Mutational analysis of a minibinder against a Halococcus lipoprotein

The target is the LppX_LprAFG lipoprotein from Halococcus.

Target sequence: MTPLDVPTDQPTASPAPQLAPGLTSAGITNGAALMRAQSAFLESHSTVTRTNTSVVAPNGTILYSINQTIRESQSSEAVALSANFTGSVAGDRNVTQLEGWTTDEGSYIRRTYKNGTTSYSQLPSGELTADGGVLGPTGLSDYLSAAEQGNVSVVTQEANGSPQYLVSGELFASDLNTTYRLTIDEQGVTRDLLAIRPNPGEMGQEIRAHATLESTGNESLEPPAWLSEAKQQTQPQTSTMATTPSETTHLGTSESSMGAATETSENGNTTINGLVDTTAT

Starting binder sequence: MFALPLLLLGAFFFFKYVREDGVVIRSAHPPGAGIVEIAFEDENGKKHLIQVEIEEDRPPTKEELEEVRKEVIKNNIPPSSSKKLKLK

Modelled complex:
Amino acid sequence: MTPLDVPTDQPTASPAPQLAPGLTSAGITNGAALMRAQSAFLESHSTVTRTNTSVVAPNGTILYSINQTIRESQSSEAVALSANFTGSVAGDRNVTQLEGWTTDEGSYIRRTYKNGTTSYSQLPSGELTADGGVLGPTGLSDYLSAAEQGNVSVVTQEANGSPQYLVSGELFASDLNTTYRLTIDEQGVTRDLLAIRPNPGEMGQEIRAHATLESTGNESLEPPAWLSEAKQQTQPQTSTMATTPSETTHLGTSESSMGAATETSENGNTTINGLVDTTAT
Amino acid sequence: MFALPLLLLGAFFFFKYVREDGVVIRSAHPPGAGIVEIAFEDENGKKHLIQVEIEEDRPPTKEELEEVRKEVIKNNIPPSSSKKLKLK
């Protein structure tokens, strides 16, 4: 180059054309712009996010899998969550299905166990976040930042008459190498993520995640049929105590309630914020 | 930027705890899995990702997150490992 320290006024000085906000054929030039596009989309649409997360043995056997669906409705101001679980990574958990219903007043959760029984719990508002998956503000920003700072490949494909951009890269953190592919549309919204990472501490195992995001237009959500039962099972028994004064009097009365309490699993009476230890019967 | 591979992808419960010194500890808890992934950056800028077993299907408390962090640092546990955490 010349000693003039003069930038050329030709292609070496021209930025590559943007395919989407902060995205070029050479990579991600502004991850914050992509994150803003993502947030704007999530704030202005009802959406469904589907995620499969699997722990896979070296021989390809799926040891554990979660299939989750998160529906968020802006018109209903509600989030509906469902998940199905197969296998077990650790411990003796027997939950096969989880359902959640979140509004500004809090979250209600129903768990279904392998033996078919169910339990309910309640969490205060803010303890359960449905927008915290890979395609929400917390998860996606890390991938966009890694892609902006690293080398990625960008491949254009057509889907339904519109271009989509496949951004593939690697993220090395905590001595783990994660490979990933983002599918970004022309509006800058990430619609698909595939990621594969070693399972820490488990030689040869991988964690594989695949998430997709779709608009559901102006979908409204109906409260689940189980919500009233969940509220009943998790409410303090304030009205009952007000209407049965004889029940307030003695330890023996508490023991009678507790005599039923060998079944306290049914009773709400064990539900506390952030702590769920329920037995299904 | 704090990079947390896959920790935050498949979990329903996310929790972020910001310490008084500005250090951030994040966790992700897939309900029914019996495992929580916890991530933080130590004072030397080294990133840690730790899997812990939990018996209760809930987000870890900030006290539990601090205990994991302190144990990892005190015992020089490798940046990525599995660790059993028992809820009281």

All structures and binding outcomes are computed predictions, untested by experiment.

The first variant applies F15L+K47P+P79E+K86P to the starting binder, the initial reference. Binder Lys47 makes a backbone hydrogen bond to target Ser174, against which binder Pro79 rests; Phe15 and Lys86 of the binder have no steady contacts. The variant is predicted to outbind the reference and replaces it. Pro47 keeps the bond, Glu79 still meets Ser174 despite the like charge of target Asp175, and Leu15 grazes target Glu127. The pose shifts, moving binder Phe12 from target Gln68 and Ala83 to Ile70 and Val79. This more hydrophobic seat may explain the gain, though no single mutation can be credited.

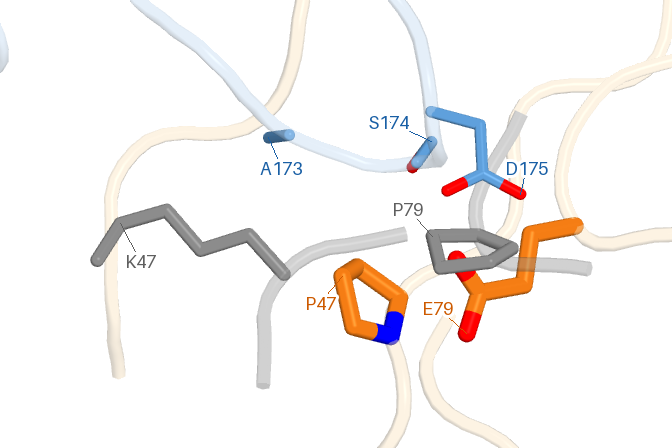
P79E and K47P beside target Ala173, Ser174 and Asp175, with old side chains gray, new ones orange and target residues blue. Dashes in these pictures mark polar contacts in a single prediction; some don't hold up in repeat predictions, and the text doesn't count them.

In F14W+A33I, the original Phe14 pairs its backbone with target Thr129 and lies against Gly133, Thr138 and Gly139, while Ala33 brushes target Tyr64, Ile66, Phe85 and Val89. The mutations make predicted binding far worse. No reliable pose emerges; one or both larger side chains may crowd the interface.

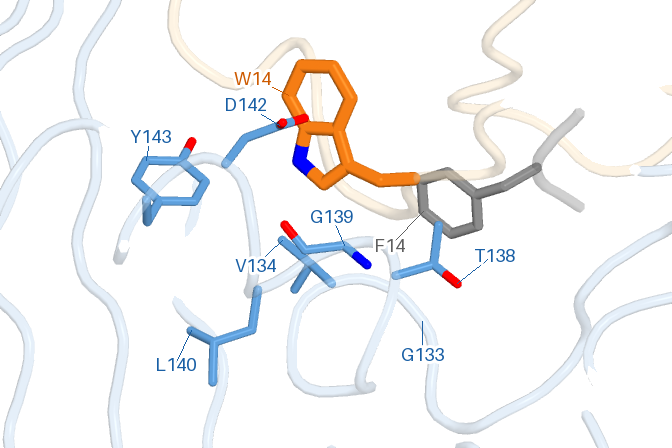
F14W, overlaid on the reference pose, near target Gly133, Thr138 and Gly139.

L7K+L49R+E55H+S80T alters Leu7, which skims target Arg197, Glu55, whose backbone bonds to target Arg93, and Leu49 and Ser80, which both touch target Leu176. Ser80 also bonds to the target Ser174 backbone. The binder is expected to grip far more loosely than the reference. It cannot be placed with confidence, and a charge beside nonpolar Leu176 is one possible cause.

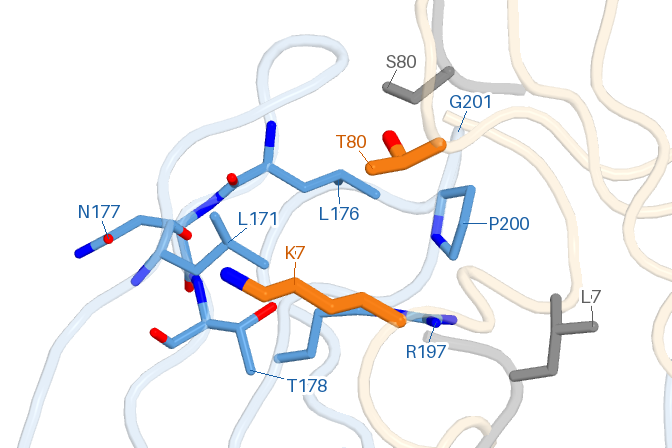
L7K and S80T, overlaid on the reference pose, near target Leu171, Leu176 and Arg197.

Y17S+L49Q replaces two strand residues: Tyr17, without a steady target partner, and Leu49, against target Leu176. Predicted binding is greatly reduced. With no dependable pose, the cause is uncertain, but glutamine may suit Leu176 poorly, or the binder's fold may need its tyrosine.

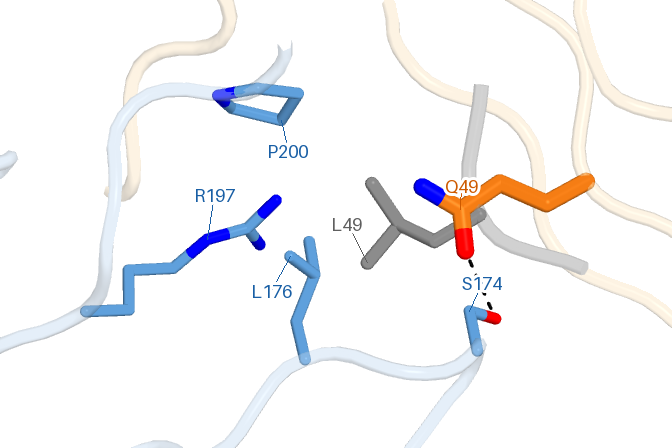
L49Q near target Ser174, Leu176, Arg197 and Pro200.

L8T+S81I changes loop residue Leu8, which contacts target Ala195 and Arg197 and bonds through its backbone to Thr53, and strand residue Ser81, which grazes target Pro200. Computed affinity turns out far lower. The binder's placement is unresolved, so contacts cannot explain the loss.

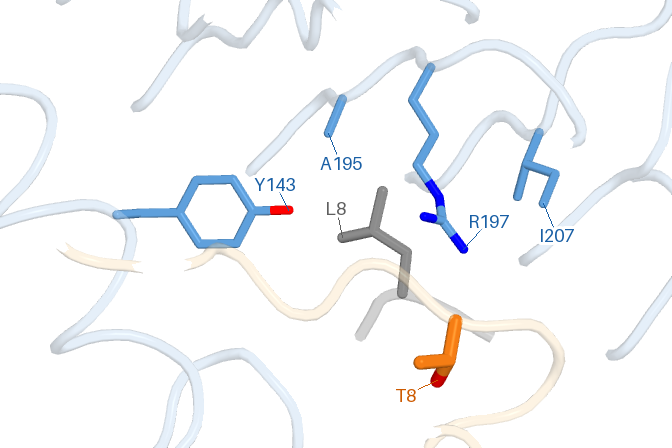
L8T among target Tyr143, Ala195, Arg197 and Ile207.

In P5Y+L6V+F13M+G32I, the original Phe13 sits among target Ser107, Leu123, Leu128 and Ala130, and Pro5 rests on target Ala173. Leu6 lightly touches target Asp142, Tyr143 and Arg197, and Gly32 the target patch around Phe85. The variant is predicted to underperform the reference by a wide margin. In a shifted pose, Tyr5 makes only glancing contacts, Val6 meets target Leu171, Thr178 and Arg197, and Ile32 meets target Phe85 and Val95. Met13 retains only Leu128, suggesting that the lost aromatic ring contributes to the decline.

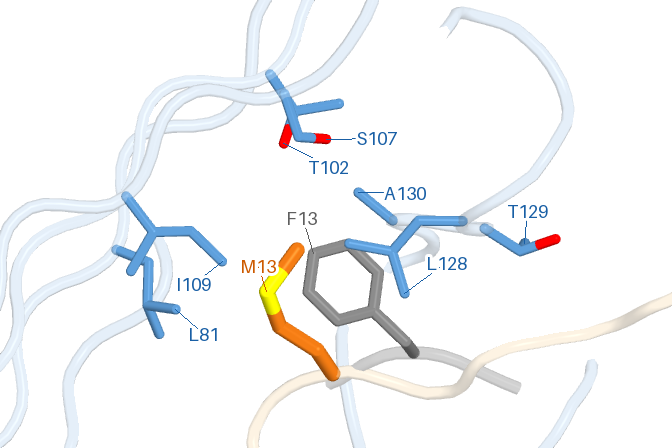
F13M among target Ser107, Ile109, Leu128 and Ala130.

P47K+S80T restores the starting lysine and adds a methyl group at binder position 80. Both outgoing residues hydrogen-bond to target Ser174, and Ser80 also touches target Leu176. The pair makes the modelled binder bind far worse. Lys47 keeps its backbone bond, but the pose shifts and Thr80 has no steady contact. Branched threonine may fit poorly here, or proline's rigidity may be missed.

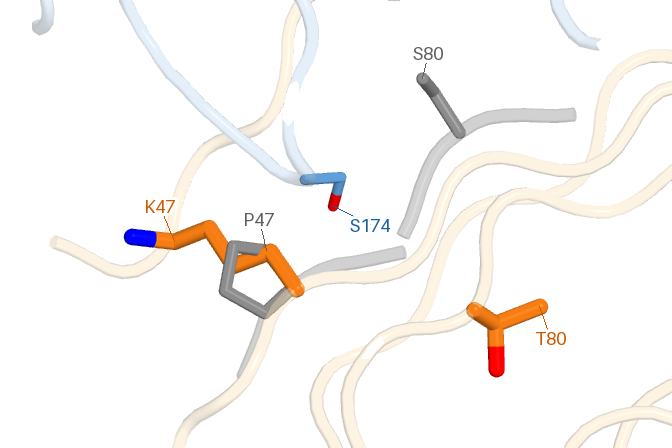
S80T and P47K near target Ser174, with the earlier binder overlaid on the new pose.

P5L+R26K+G32A+E37I changes loop residues Pro5, on target Ala173, and Gly32, near target Phe85, along with Arg26 and Glu37, which form salt bridges to target Asp142 and Arg197, respectively. The expected grip is far looser than that of the reference. No trustworthy pose results. Isoleucine cannot replace a salt bridge and lysine has less reach than arginine, so disrupted charge pairing is a plausible cause.

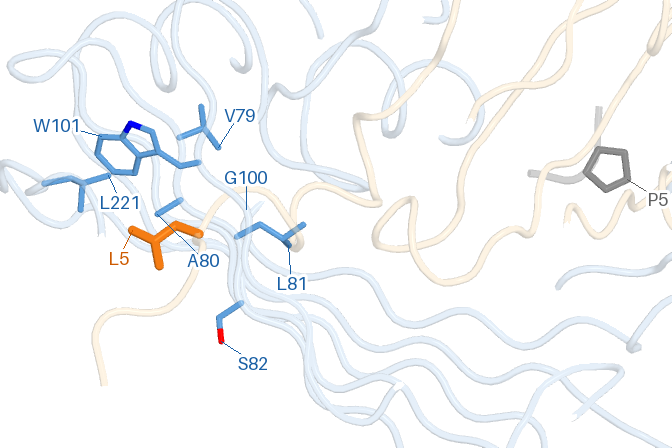
P5L, overlaid on the reference pose, with target Val79, Leu81 and Trp101.

In L15K+A33M+E53M+E79Y, the outgoing Leu15 and Ala33 lightly touch target Glu127 and the Ile66 patch, while Glu53 and Glu79 rest on target Ala90 and Ser174. Predicted binding is reduced. Lys15 gains a salt bridge to Glu127, Met33 presses on Ile66, and Tyr79 bonds to target Arg197 and touches Pro200, but Met53 disengages. The pose shifts and binder Leu9 and Gly10 lose target Thr53, so the losses apparently outweigh the additions.

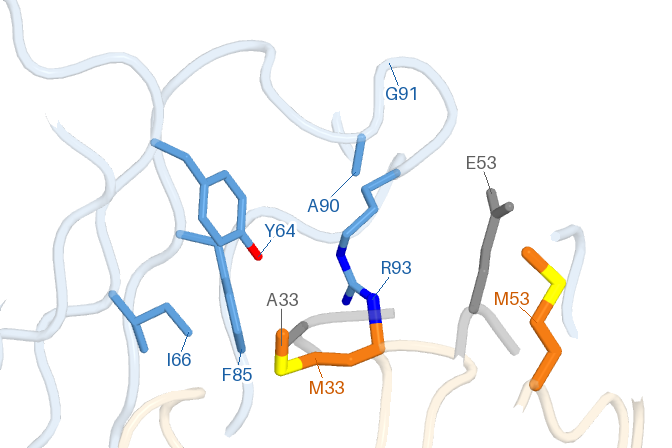
A33M and E53M near target Tyr64, Ile66, Phe85 and Ala90.

L6H+K16L+Y17F+E56H replaces Leu6, which skims target Asp142, Tyr143 and Arg197, and three residues lacking steady contacts. Modelled affinity turns out much lower. No pose is well defined; polar histidine may suit position 6 poorly, or the other mutations may disturb the fold.

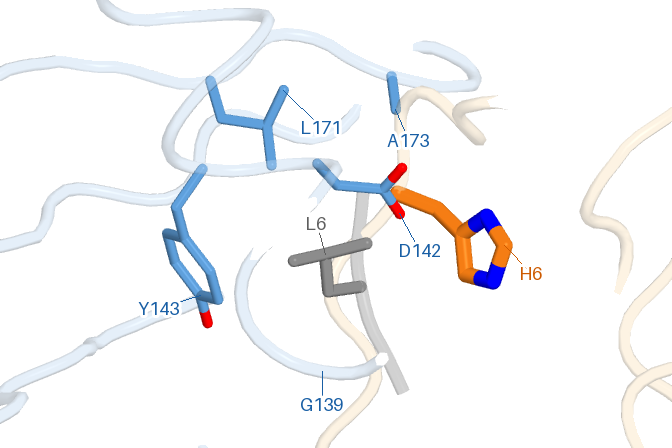
L6H near target Asp142, Tyr143 and Leu171.

A33V+G34W enlarges Ala33, at the edge of the target's Phe85 patch, and Gly34, which begins a binder strand without steady target contact. The variant is predicted to fall far short of the reference. It has no reliable pose, perhaps because this loop-to-strand junction lacks room for the bulk.

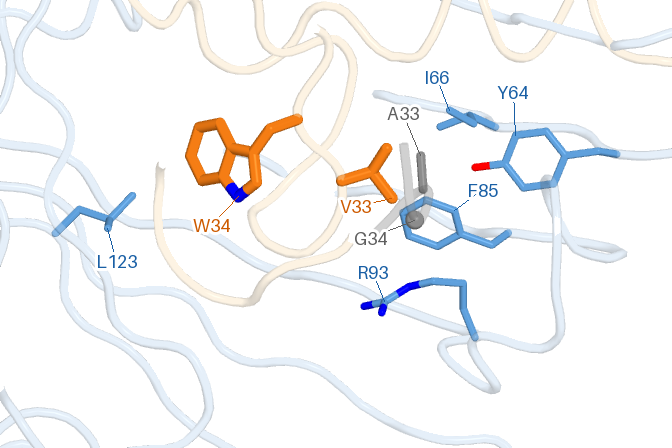
A33V and G34W, overlaid on the reference pose, near target Tyr64, Ile66 and Phe85.

L8H+P30V replaces Leu8, which contacts target Thr53, Ala195 and Arg197, and Pro30, which brushes target Ile66. The mutations make predicted binding better, and this variant becomes the reference. His8 lies against target Ile207, while Val30 still only brushes Ile66. As the pose shifts, the binder's N-terminal loop gives up contacts with Thr53, but its Leu6 gains target Leu171 and Thr178 and its Leu9 gains target Val134. Better seating of these leucines may explain the improvement, although neither mutation is tested alone.

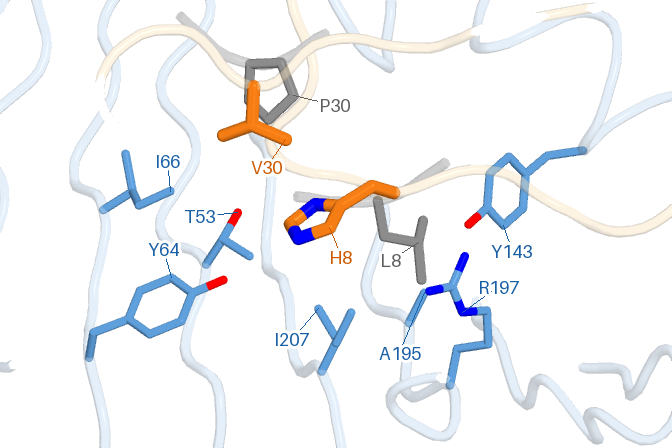
L8H and P30V with target Thr53, Ile66, Arg197 and Ile207.

A33F+D57N changes Ala33, now grazing target Phe85, Val89, Ala90 and Arg93, and Asp57, which holds target Arg111 through a salt bridge and a backbone hydrogen bond. The binder is expected to grip more loosely than the reference. Phe33 settles against target Tyr64, Phe85 and Val89, but neutral Asn57 touches Arg111 with neither bond. Binder Phe12 also leaves target Ile70 and Val79 for Gln68, Ala83 and Leu98. Either the lost bonds or this displacement could be responsible.

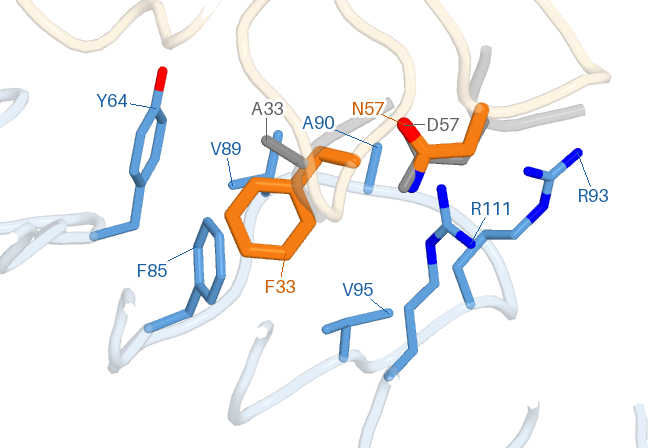
A33F and D57N with target Tyr64, Phe85, Val89 and Arg111.

In H48L+L49W+I54R+S80G, the original His48 skims target Ser174, Leu49 contacts target Leu176 and Pro200, Ile54 makes a backbone bond to target Arg93, and Ser80 touches Leu176. Computed binding is sharply reduced. Trp49 and Arg54 preserve the earlier contacts, but Leu48 has no steady partner and Gly80 only grazes Ser174. Hydrogen bonds from binder Pro47 and Gln51 to target Ser174 and Asn199 disappear, suggesting that this strand sits less well.

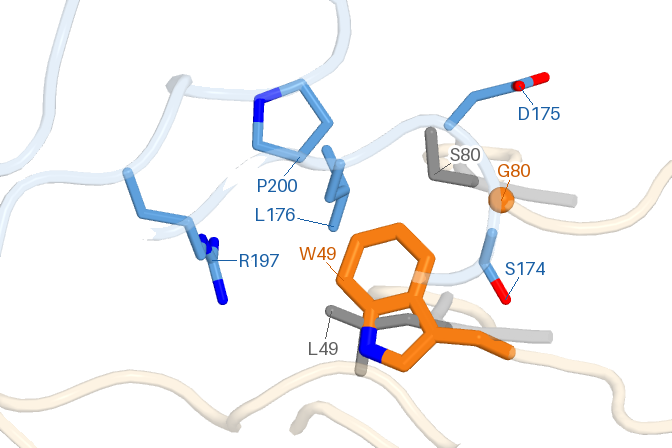
L49W and S80G near target Ser174, Leu176 and Pro200.

The best design carries F15L+K47P+P79E+K86P together with L8H+P30V. Its interface is modelled with confidence, and it is predicted to bind far better than the starting binder.

Final binder sequence: MFALPLLHLGAFFFLKYVREDGVVIRSAHVPGAGIVEIAFEDENGKPHLIQVEIEEDRPPTKEELEEVRKEVIKNNIPESSSKKLPLK

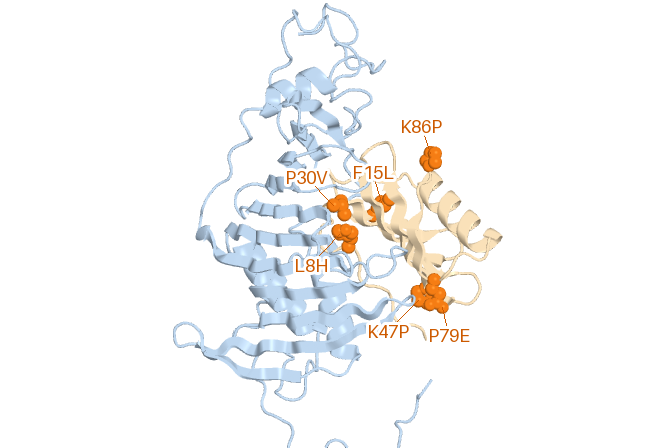
The final complex, with the target pale blue, the binder pale orange and side chains that differ from the start as orange spheres.

Overall, the predictions favor a binder that covers the target's hydrophobic surface with leucines and aromatic rings: Leu6 on target Tyr143 and Leu171, Leu9 on target Val134 and Ala209, Phe12 on target Ile70, Val79 and Leu81, and Phe13 on target Ile109 and Leu123, with Phe14 pairing its backbone with target Thr129. They also favor charged residues at binder Arg26, Glu37 and Asp57, opposite target Asp142, Arg197 and Arg111. Around target Ser174, Leu176 and Pro200, the preferred binder set is a rigid Pro47, an aliphatic Leu49, a hydrogen-bonding Gln51 and a small Ser80. Because mutations always come in groups, individual preferences remain inferences, but the predictions argue against enlarging binder Ala33, replacing its Phe13, Phe14, Leu49 or Ser80, or neutralizing its salt bridges.